The binder covers a patch of a CUB domain-containing protein from Branchiostoma floridae where an aspartate-rich loop lies beside a short strand and its flanking loops. The surface offers negative charges, exposed backbone and some hydrophobic side chains.

Target: MATNGTITSGDHGWRNYSSDSLCSWTIEAPSGMAVSLTFLTFDLADDGDCLSDYVAVYDGSSQSSVLLGRFCEGNPGVVNSTGNLMHVTFVSNSSLEAAGFRATFRC

Starting nanobody: EVQLVESGGGLVQAGGSLGLSCSASGLTSSIQTMGWYRQAPGKQREFVARISRMGRTKYADTVKGRFTISRDNAKNTVYLQMNSLKPEDTAVYYCSSRTYTLEDYWGQGTLVTVSS

In silico complex, binder last:
């Protein structure tokens, strides 16, 4: 388990992310600590409904955990877990693409 | 929880204009998207317009060019300016909101009647 790190949509920067992507990460902090996820950049090709392209953050180990937020526009800023687990998914289901996202986490 | 209250409905002649507003209260920082739906008698509720916190808009094809949605984040209020109204725009208009956790909230609706 790491105390800090980075997650990204992949080709962030010069290229837009690929359509039809599904990526996931589970972040585990030491027992008794929470996870703080900070979005450094965030640019998804979505119309604001978060149905096609989105990043979802869950308070726990999987998509079955409590949803902390589903984000598709504007930088979400900081998202915090309540326990030592946070699960993040990136979904791209549309034919439109954008620069993607880059986030750091720390415990 | 979020509470939504619409205002501005009424009777207007075809070709006229009417502005609707909807104020949100409660846990308003959780709101991502606000919008409007409408339901005419005997029909299913249909999407009219929506606007995100960052100002991205979407309109139904049937209202594009005639209706304008706008939002004041400081007042937690969404507006719908309806121009060039037609009798087929007659409906109960519902304010809606969706939170970042995908919870949907609805107002009680406001009636708009467009007479020919």
């Amino acid at each position: 388990m790491a105390t800090n790190g980075t997650i990204t949509s992949g080709d962030h920067g010069w290229r837009n992310y690929s359509s039809d992507s599904l990526c996931s990460w589970t972040i585990e902090a030491p027992s008794g600590m929470a996870v703080s996820l900070t979005f450094l950049t965030f640019d998804l090709a979505d119309d604001g409904d978060c149905l096609s392209d989105y990043v979802a953050v869950y308070d726990g180990s999987s998509q079955s955990s409590v949803l902390l937020g589903r984000f598709c526009e504007g930088n979400p800023g900081v998202v915090n877990s309540t326990g030592n687990l946070m699960h993040v998914t990136f979904v791209s289901n549309s034919s439109l693409e954008a620069a993607g996202f880059r986030a750091t986490f720390r415990c | 929880e979020v509470q939504l209250v619409e205002s501005g409905g009424g009777l207007v002649q075809a070709g006229g204009s009417l502005g609707l507003s909807c104020s949100a209260s409660g846990l308003t920082s959780s709101i991502q998207t606000m919008g409007w739906y409408r339901q005419a008698p005997g029909k299913q509720r249909e999407f009219v317009a929506r606007i995100s916190r960052m100002g991205r808009t979407k309109y139904a094809d049937t209202v594009k060019g005639r209706f304008t949605i706008s939002r004041d984040n400081a007042k937690n209020t969404v507006y719908l300016q309806m121009n060039s109204l037609k009798p087929e725009d007659t409906a109960v208009y519902y304010c809606s909101s969706r939170t970042y956790t995908l919870e949907d909230y609805w107002g009680q609706g406001t009636l708009v009647t467009v007479s020919s």

Residues are numbered sequentially along each chain, not by an antibody scheme. Every structure and outcome here is computed, and none is measured.

At the start, the binder's CDR2 meets the target's Asp46, Asp49, Glu73 and Gly74, while CDR3 lies along Leu67, Arg70 and Phe71. Each mutant is made from the incumbent, the best design so far, and compared with it. All substitutions are in the binder.

## Mutant 1: positions 101 and 102

Thr101→Asn with Leu102→Tyr is predicted to be very harmful. Both original residues rest against the target's Leu67, and Leu102 also meets its Arg70. The mutant cannot be placed reliably. Added polarity may suit this patch poorly, but neither substitution can be singled out.

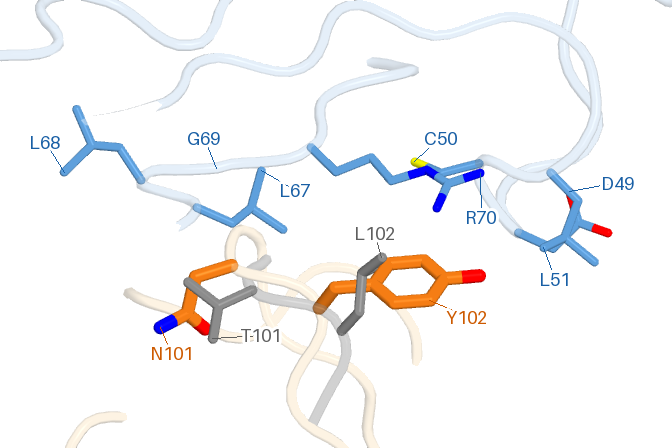
Thr101→Asn and Leu102→Tyr near the target's Leu67 and Arg70, with old side chains gray, new ones orange and target residues blue. In every panel, a dashed line is a polar contact in that particular model; some don't hold up in repeat predictions, and the text doesn't count them.

## Mutant 2: position 54

The calculation disfavors Met54→Gln. Methionine lies against the target's Glu73 and Gly74, and its backbone hydrogen-bonds to Glu73. Glutamine is similar in length but polar, and gives no dependable model of the complex, suggesting that the nonpolar contact matters.

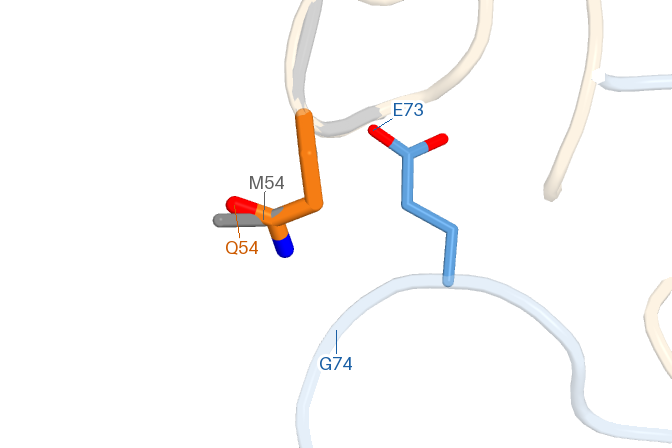
Met54→Gln beside the target's Glu73 and Gly74.

## Mutant 3: position 101

Thr101→Val is predicted to be harmless, though no improvement. Valine has threonine's shape and keeps the contact with the target's Leu67, so the hydroxyl appears dispensable. The starting design remains the incumbent.

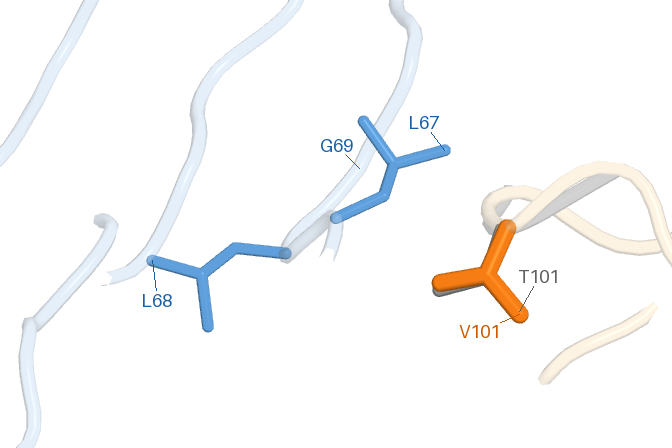
Thr101→Val beside the target's Leu67.

## Mutant 4: positions 56 and 100

Together, Arg56→Pro and Tyr100→Leu are strongly disfavored. Arg56 forms a salt bridge with the target's Glu73 and a hydrogen bond to the Asp46 backbone. Tyr100 leans on the target's Phe71 and pairs backbone to backbone with Arg70. The mutant's placement is uncertain, and the lost charge, proline's rigidity or the missing ring could each be responsible.

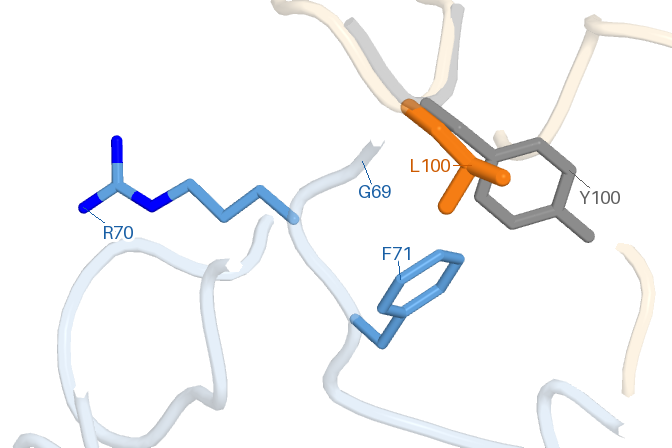
Tyr100→Leu near the target's Arg70 and Phe71, with the mutant laid onto the earlier design's pose.

## Mutant 5: position 54

Met54→Asn is predicted to be harmful. As with glutamine, no trustworthy arrangement emerges. A short polar amide is probably a poor replacement for methionine against the target's Glu73 and Gly74.

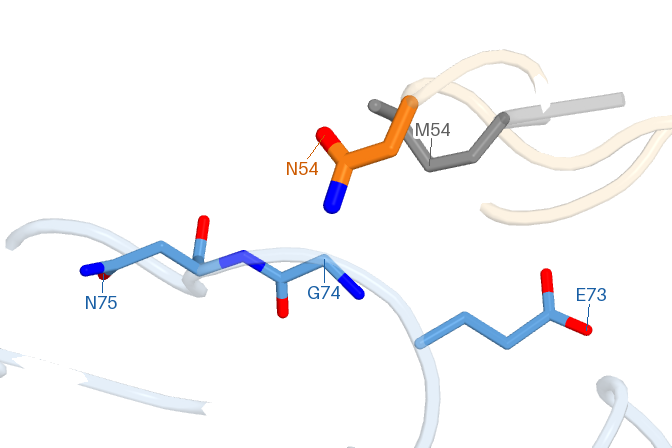
Met54→Asn near the target's Glu73, Gly74 and Asn75.

## Mutant 6: position 101

Thr101→Arg comes out neutral in the calculation and is not kept. Where threonine sits against the target's Leu67, arginine only grazes Leu67 and Leu68. Tolerance of such a different side chain suggests that the original contact contributes little.

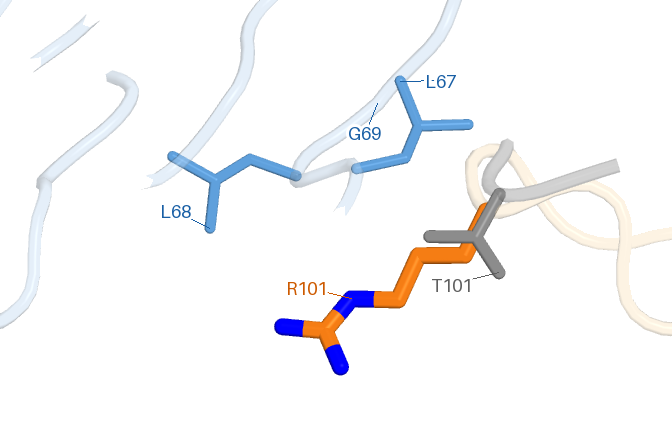
Thr101→Arg near the target's Leu67 and Leu68.

## Mutant 7: position 50

Arg50→Leu is predicted to be harmless, and the incumbent stays. The salt bridge to the target's Asp49 gives way to a contact with Gly48, but the binder's Lys58 now pairs with Asp49, which may compensate. The binder also loses the Arg56 bridge to Glu73 and the Thr101 contact with Leu67, without evident net cost.

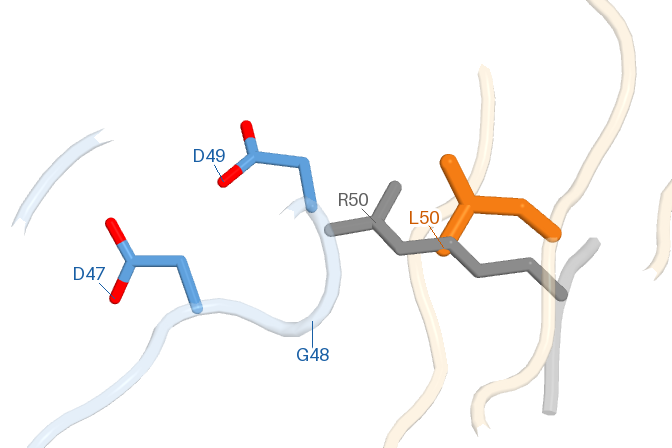
Arg50→Leu beside the target's Asp47, Gly48 and Asp49.

## Mutant 8: positions 52 and 102

The pair Ser52→Thr and Leu102→Gly is disfavored. Ser52 hydrogen-bonds to the target's Glu73, and Leu102 covers Leu67 and Arg70. The model cannot settle the mutant on the target. Threonine's extra methyl may crowd its site, or glycine may leave a gap.

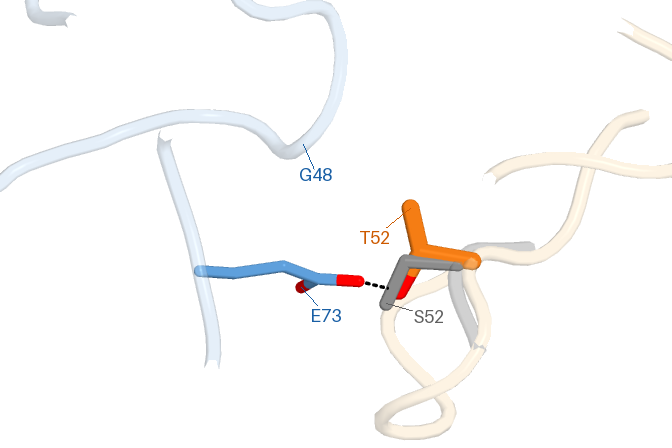
Ser52→Thr near the target's Gly48 and Glu73.

## Mutant 9: positions 33 and 100

The calculation is indifferent to Thr33→Ser with Tyr100→Phe, and neither is carried forward. Neither residue at 33 touches the target consistently. Phenylalanine preserves the backbone bond to the target's Arg70 and the contact with Phe71, so tyrosine's hydroxyl seems unnecessary. The binder's Arg50 loses its packing against Asp49.

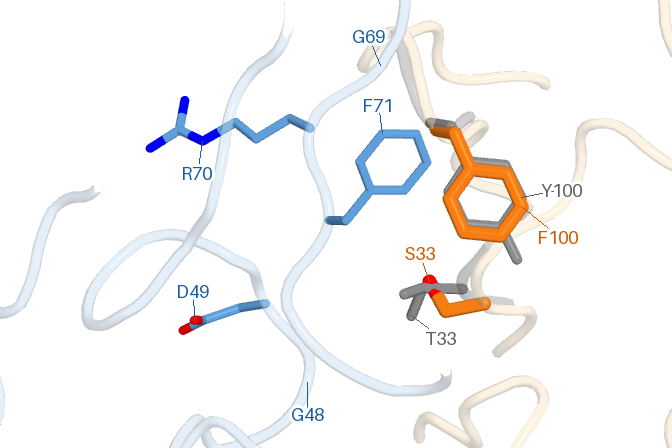
Thr33→Ser and Tyr100→Phe with the target's Gly48, Asp49, Arg70 and Phe71.

## Mutant 10: positions 101 and 102

Thr101→Gln with Leu102→Phe is predicted to be helpful, and this mutant becomes the incumbent. Both positions leave the target's Leu67. Glutamine reaches the Leu68 backbone with a hydrogen bond, while phenylalanine meets Leu51 and stays against Arg70. The binder's Arg50 also gains a bond to the Asp47 backbone.

A flat ring suits both a leucine and an arginine neighbor, and a long amide can reach exposed backbone. Either could explain the gain. The contrast with the similar Asn and Tyr pair suggests that reach or a single hydroxyl may matter here.

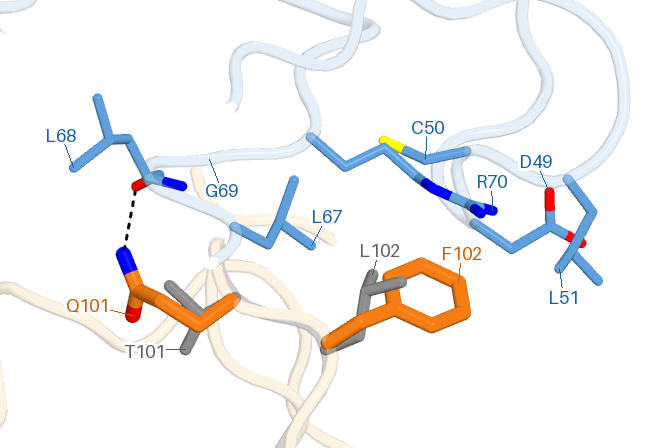
Thr101→Gln and Leu102→Phe among the target's Leu51, Leu68 and Arg70.

## Mutant 11: positions 52 and 56

Combining Ser52→Gly and Arg56→Val is predicted to be harmful. Glycine loses serine's hydrogen bond and hardly reaches the target's Glu73. Valine touches Asp46 and Glu73 and makes a backbone hydrogen bond to the latter, but lacks arginine's salt bridge and its bond to Asp46. The binder's Met54 also slips off Gly74. Removing two polar partners of Glu73 at once plausibly explains the decline.

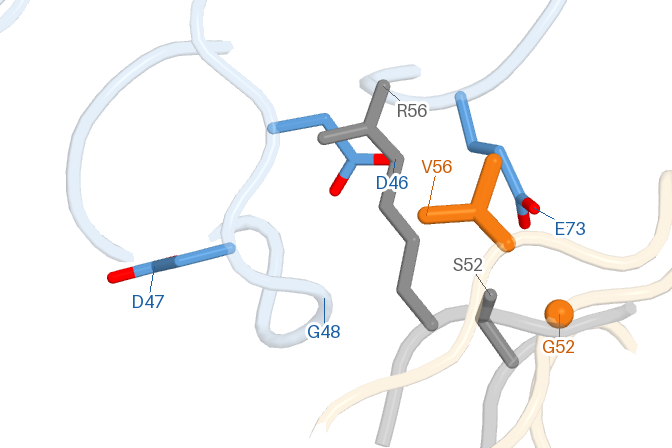
Ser52→Gly and Arg56→Val near the target's Asp46 and Glu73.

## Mutant 12: position 54

Met54→Ser is heavily disfavored, and the complex can no longer be modelled with confidence. Serine could offer the same backbone bond to the target's Glu73, but little surface to cover Glu73 and Gly74. Like the amides, it points to a need for methionine's nonpolar bulk.

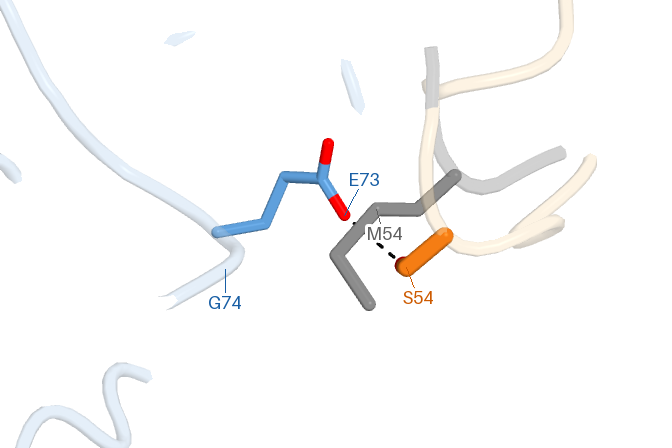
Met54→Ser beside the target's Glu73 and Gly74.

## Mutant 13: positions 33 and 56

The calculation favors Thr33→Asn with Arg56→Lys, and both are carried forward. In the incumbent, Thr33 now hydrogen-bonds to the target's Gly48 backbone, and asparagine does likewise. Lysine keeps the Glu73 salt bridge and the Asp46 backbone bond while adding contact with Asp47. The binder's Arg50 loses its packing against Asp49. Lysine may fit the acidic loop more closely, but the credit belongs to the pair.

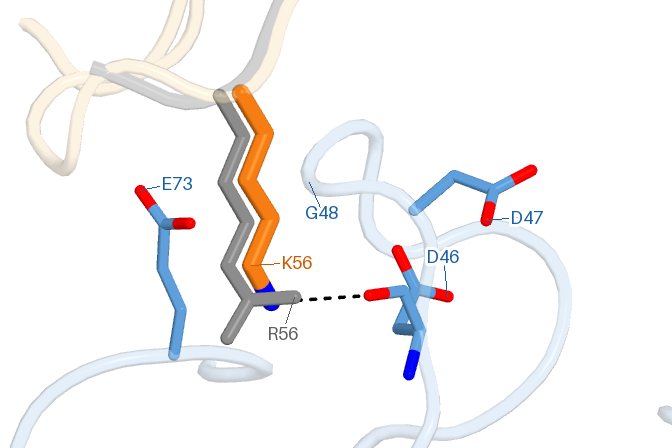
Arg56→Lys near the target's Asp46, Asp47 and Glu73.

## Mutant 14: position 32

Gln32→His is predicted to be helpful and gives a new incumbent. Glutamine hydrogen-bonds to the target's Glu73 and the Gly48 backbone. Histidine keeps only the Glu73 bond but also lays its ring against that residue. Nearby, the binder's Arg50 takes up contact with Gly48 as Ser52 gives it up. A snug ring may be worth more here than the extra hydrogen bond.

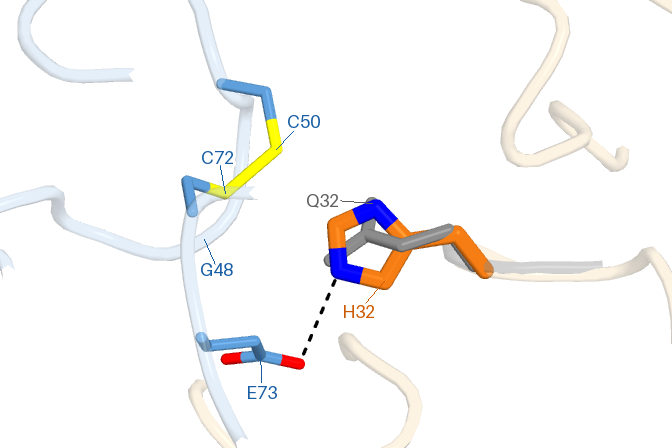
Gln32→His between the target's Gly48 and Glu73.

## Mutant 15: position 52

Ser52→Tyr is predicted to be severely harmful. Serine bonds to the target's Glu73 at short range, whereas tyrosine holds its hydroxyl beyond a bulky ring. No credible placement is found, probably because the site lacks room.

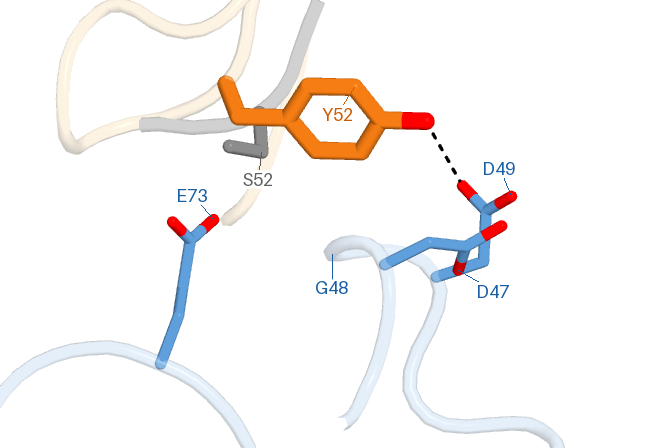
Ser52→Tyr near the target's Gly48 and Glu73.

## Mutant 16: position 100

Tyr100→Arg is strongly disfavored. Arginine retains the backbone bond to the target's Arg70 and the contact with Phe71, so local contacts do not explain the drop. Elsewhere, the binder's His32 trades its Glu73 bond for contacts with the target's Gly48 and Cys50, and Asn33 bonds to Asp49. The missing aromatic ring may unsettle the fit.

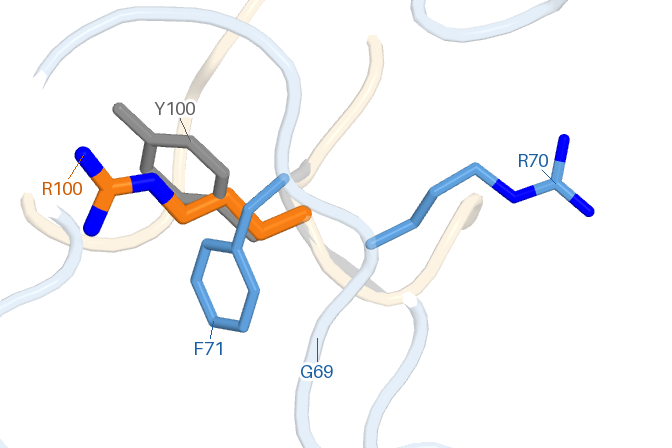
Tyr100→Arg beside the target's Arg70 and Phe71.

## Mutant 17: position 100

Tyr100→Ile is predicted to do substantial harm. Isoleucine keeps the contacts with the target's Arg70 and Phe71 and adds Gly69. However, the binder's His32 and Asn33 rearrange as they do with arginine, Arg50 leaves Gly48, and Gln101 loses its bond to Leu68. Hydrophobicity alone seems insufficient, since of the replacements tried only phenylalanine appears in a tolerated mutant.

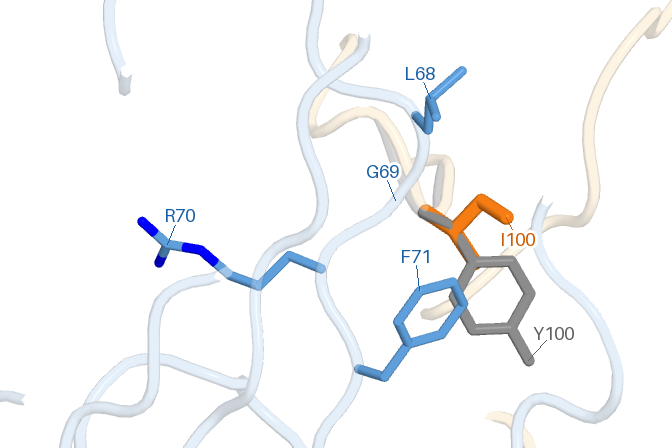
Tyr100→Ile near the target's Gly69, Arg70 and Phe71.

## What this target wants

The best design overall is mutant 14, which carries Gln32→His, Thr33→Asn, Arg56→Lys, Thr101→Gln and Leu102→Phe. The calculation favors it by a wide margin over the start and models its interface confidently.

Final nanobody: EVQLVESGGGLVQAGGSLGLSCSASGLTSSIHNMGWYRQAPGKQREFVARISRMGKTKYADTVKGRFTISRDNAKNTVYLQMNSLKPEDTAVYYCSSRTYQFEDYWGQGTLVTVSS

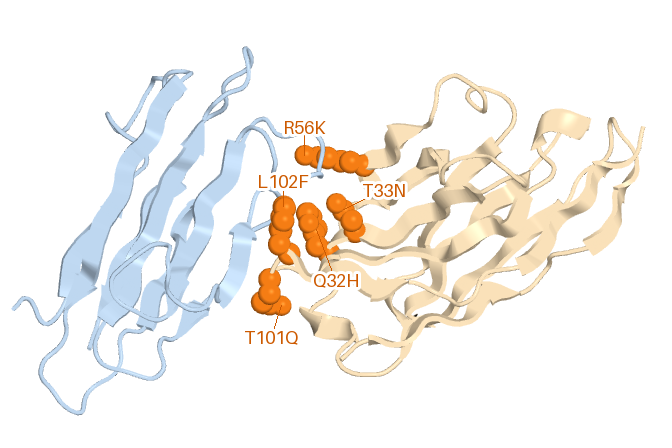
The final complex, with the target pale blue, the binder pale orange and side chains that differ from the start as orange spheres.

The predictions favor surrounding the target's Glu73 with histidine at binder position 32, a small serine at 52, methionine at 54 and a positive charge at 56, supported by backbone bonds from 53 and 54. The target's acidic loop is met by the binder's Asn33 at Gly48, and by Arg50 and Lys58 at Asp47 and Asp49, although Arg50 appears replaceable in the starting design.

In CDR3, they favor an aromatic ring at 100 against the target's Phe71, with its backbone paired to Arg70. Position 101 is permissive, and does best as glutamine alongside Phe102, which covers the target's Cys50, Leu51 and Arg70.

The predictions argue against polar replacements at 54, bulk at 52, nonaromatic residues at 100, and stripping the polar groups from 52 and 56 together.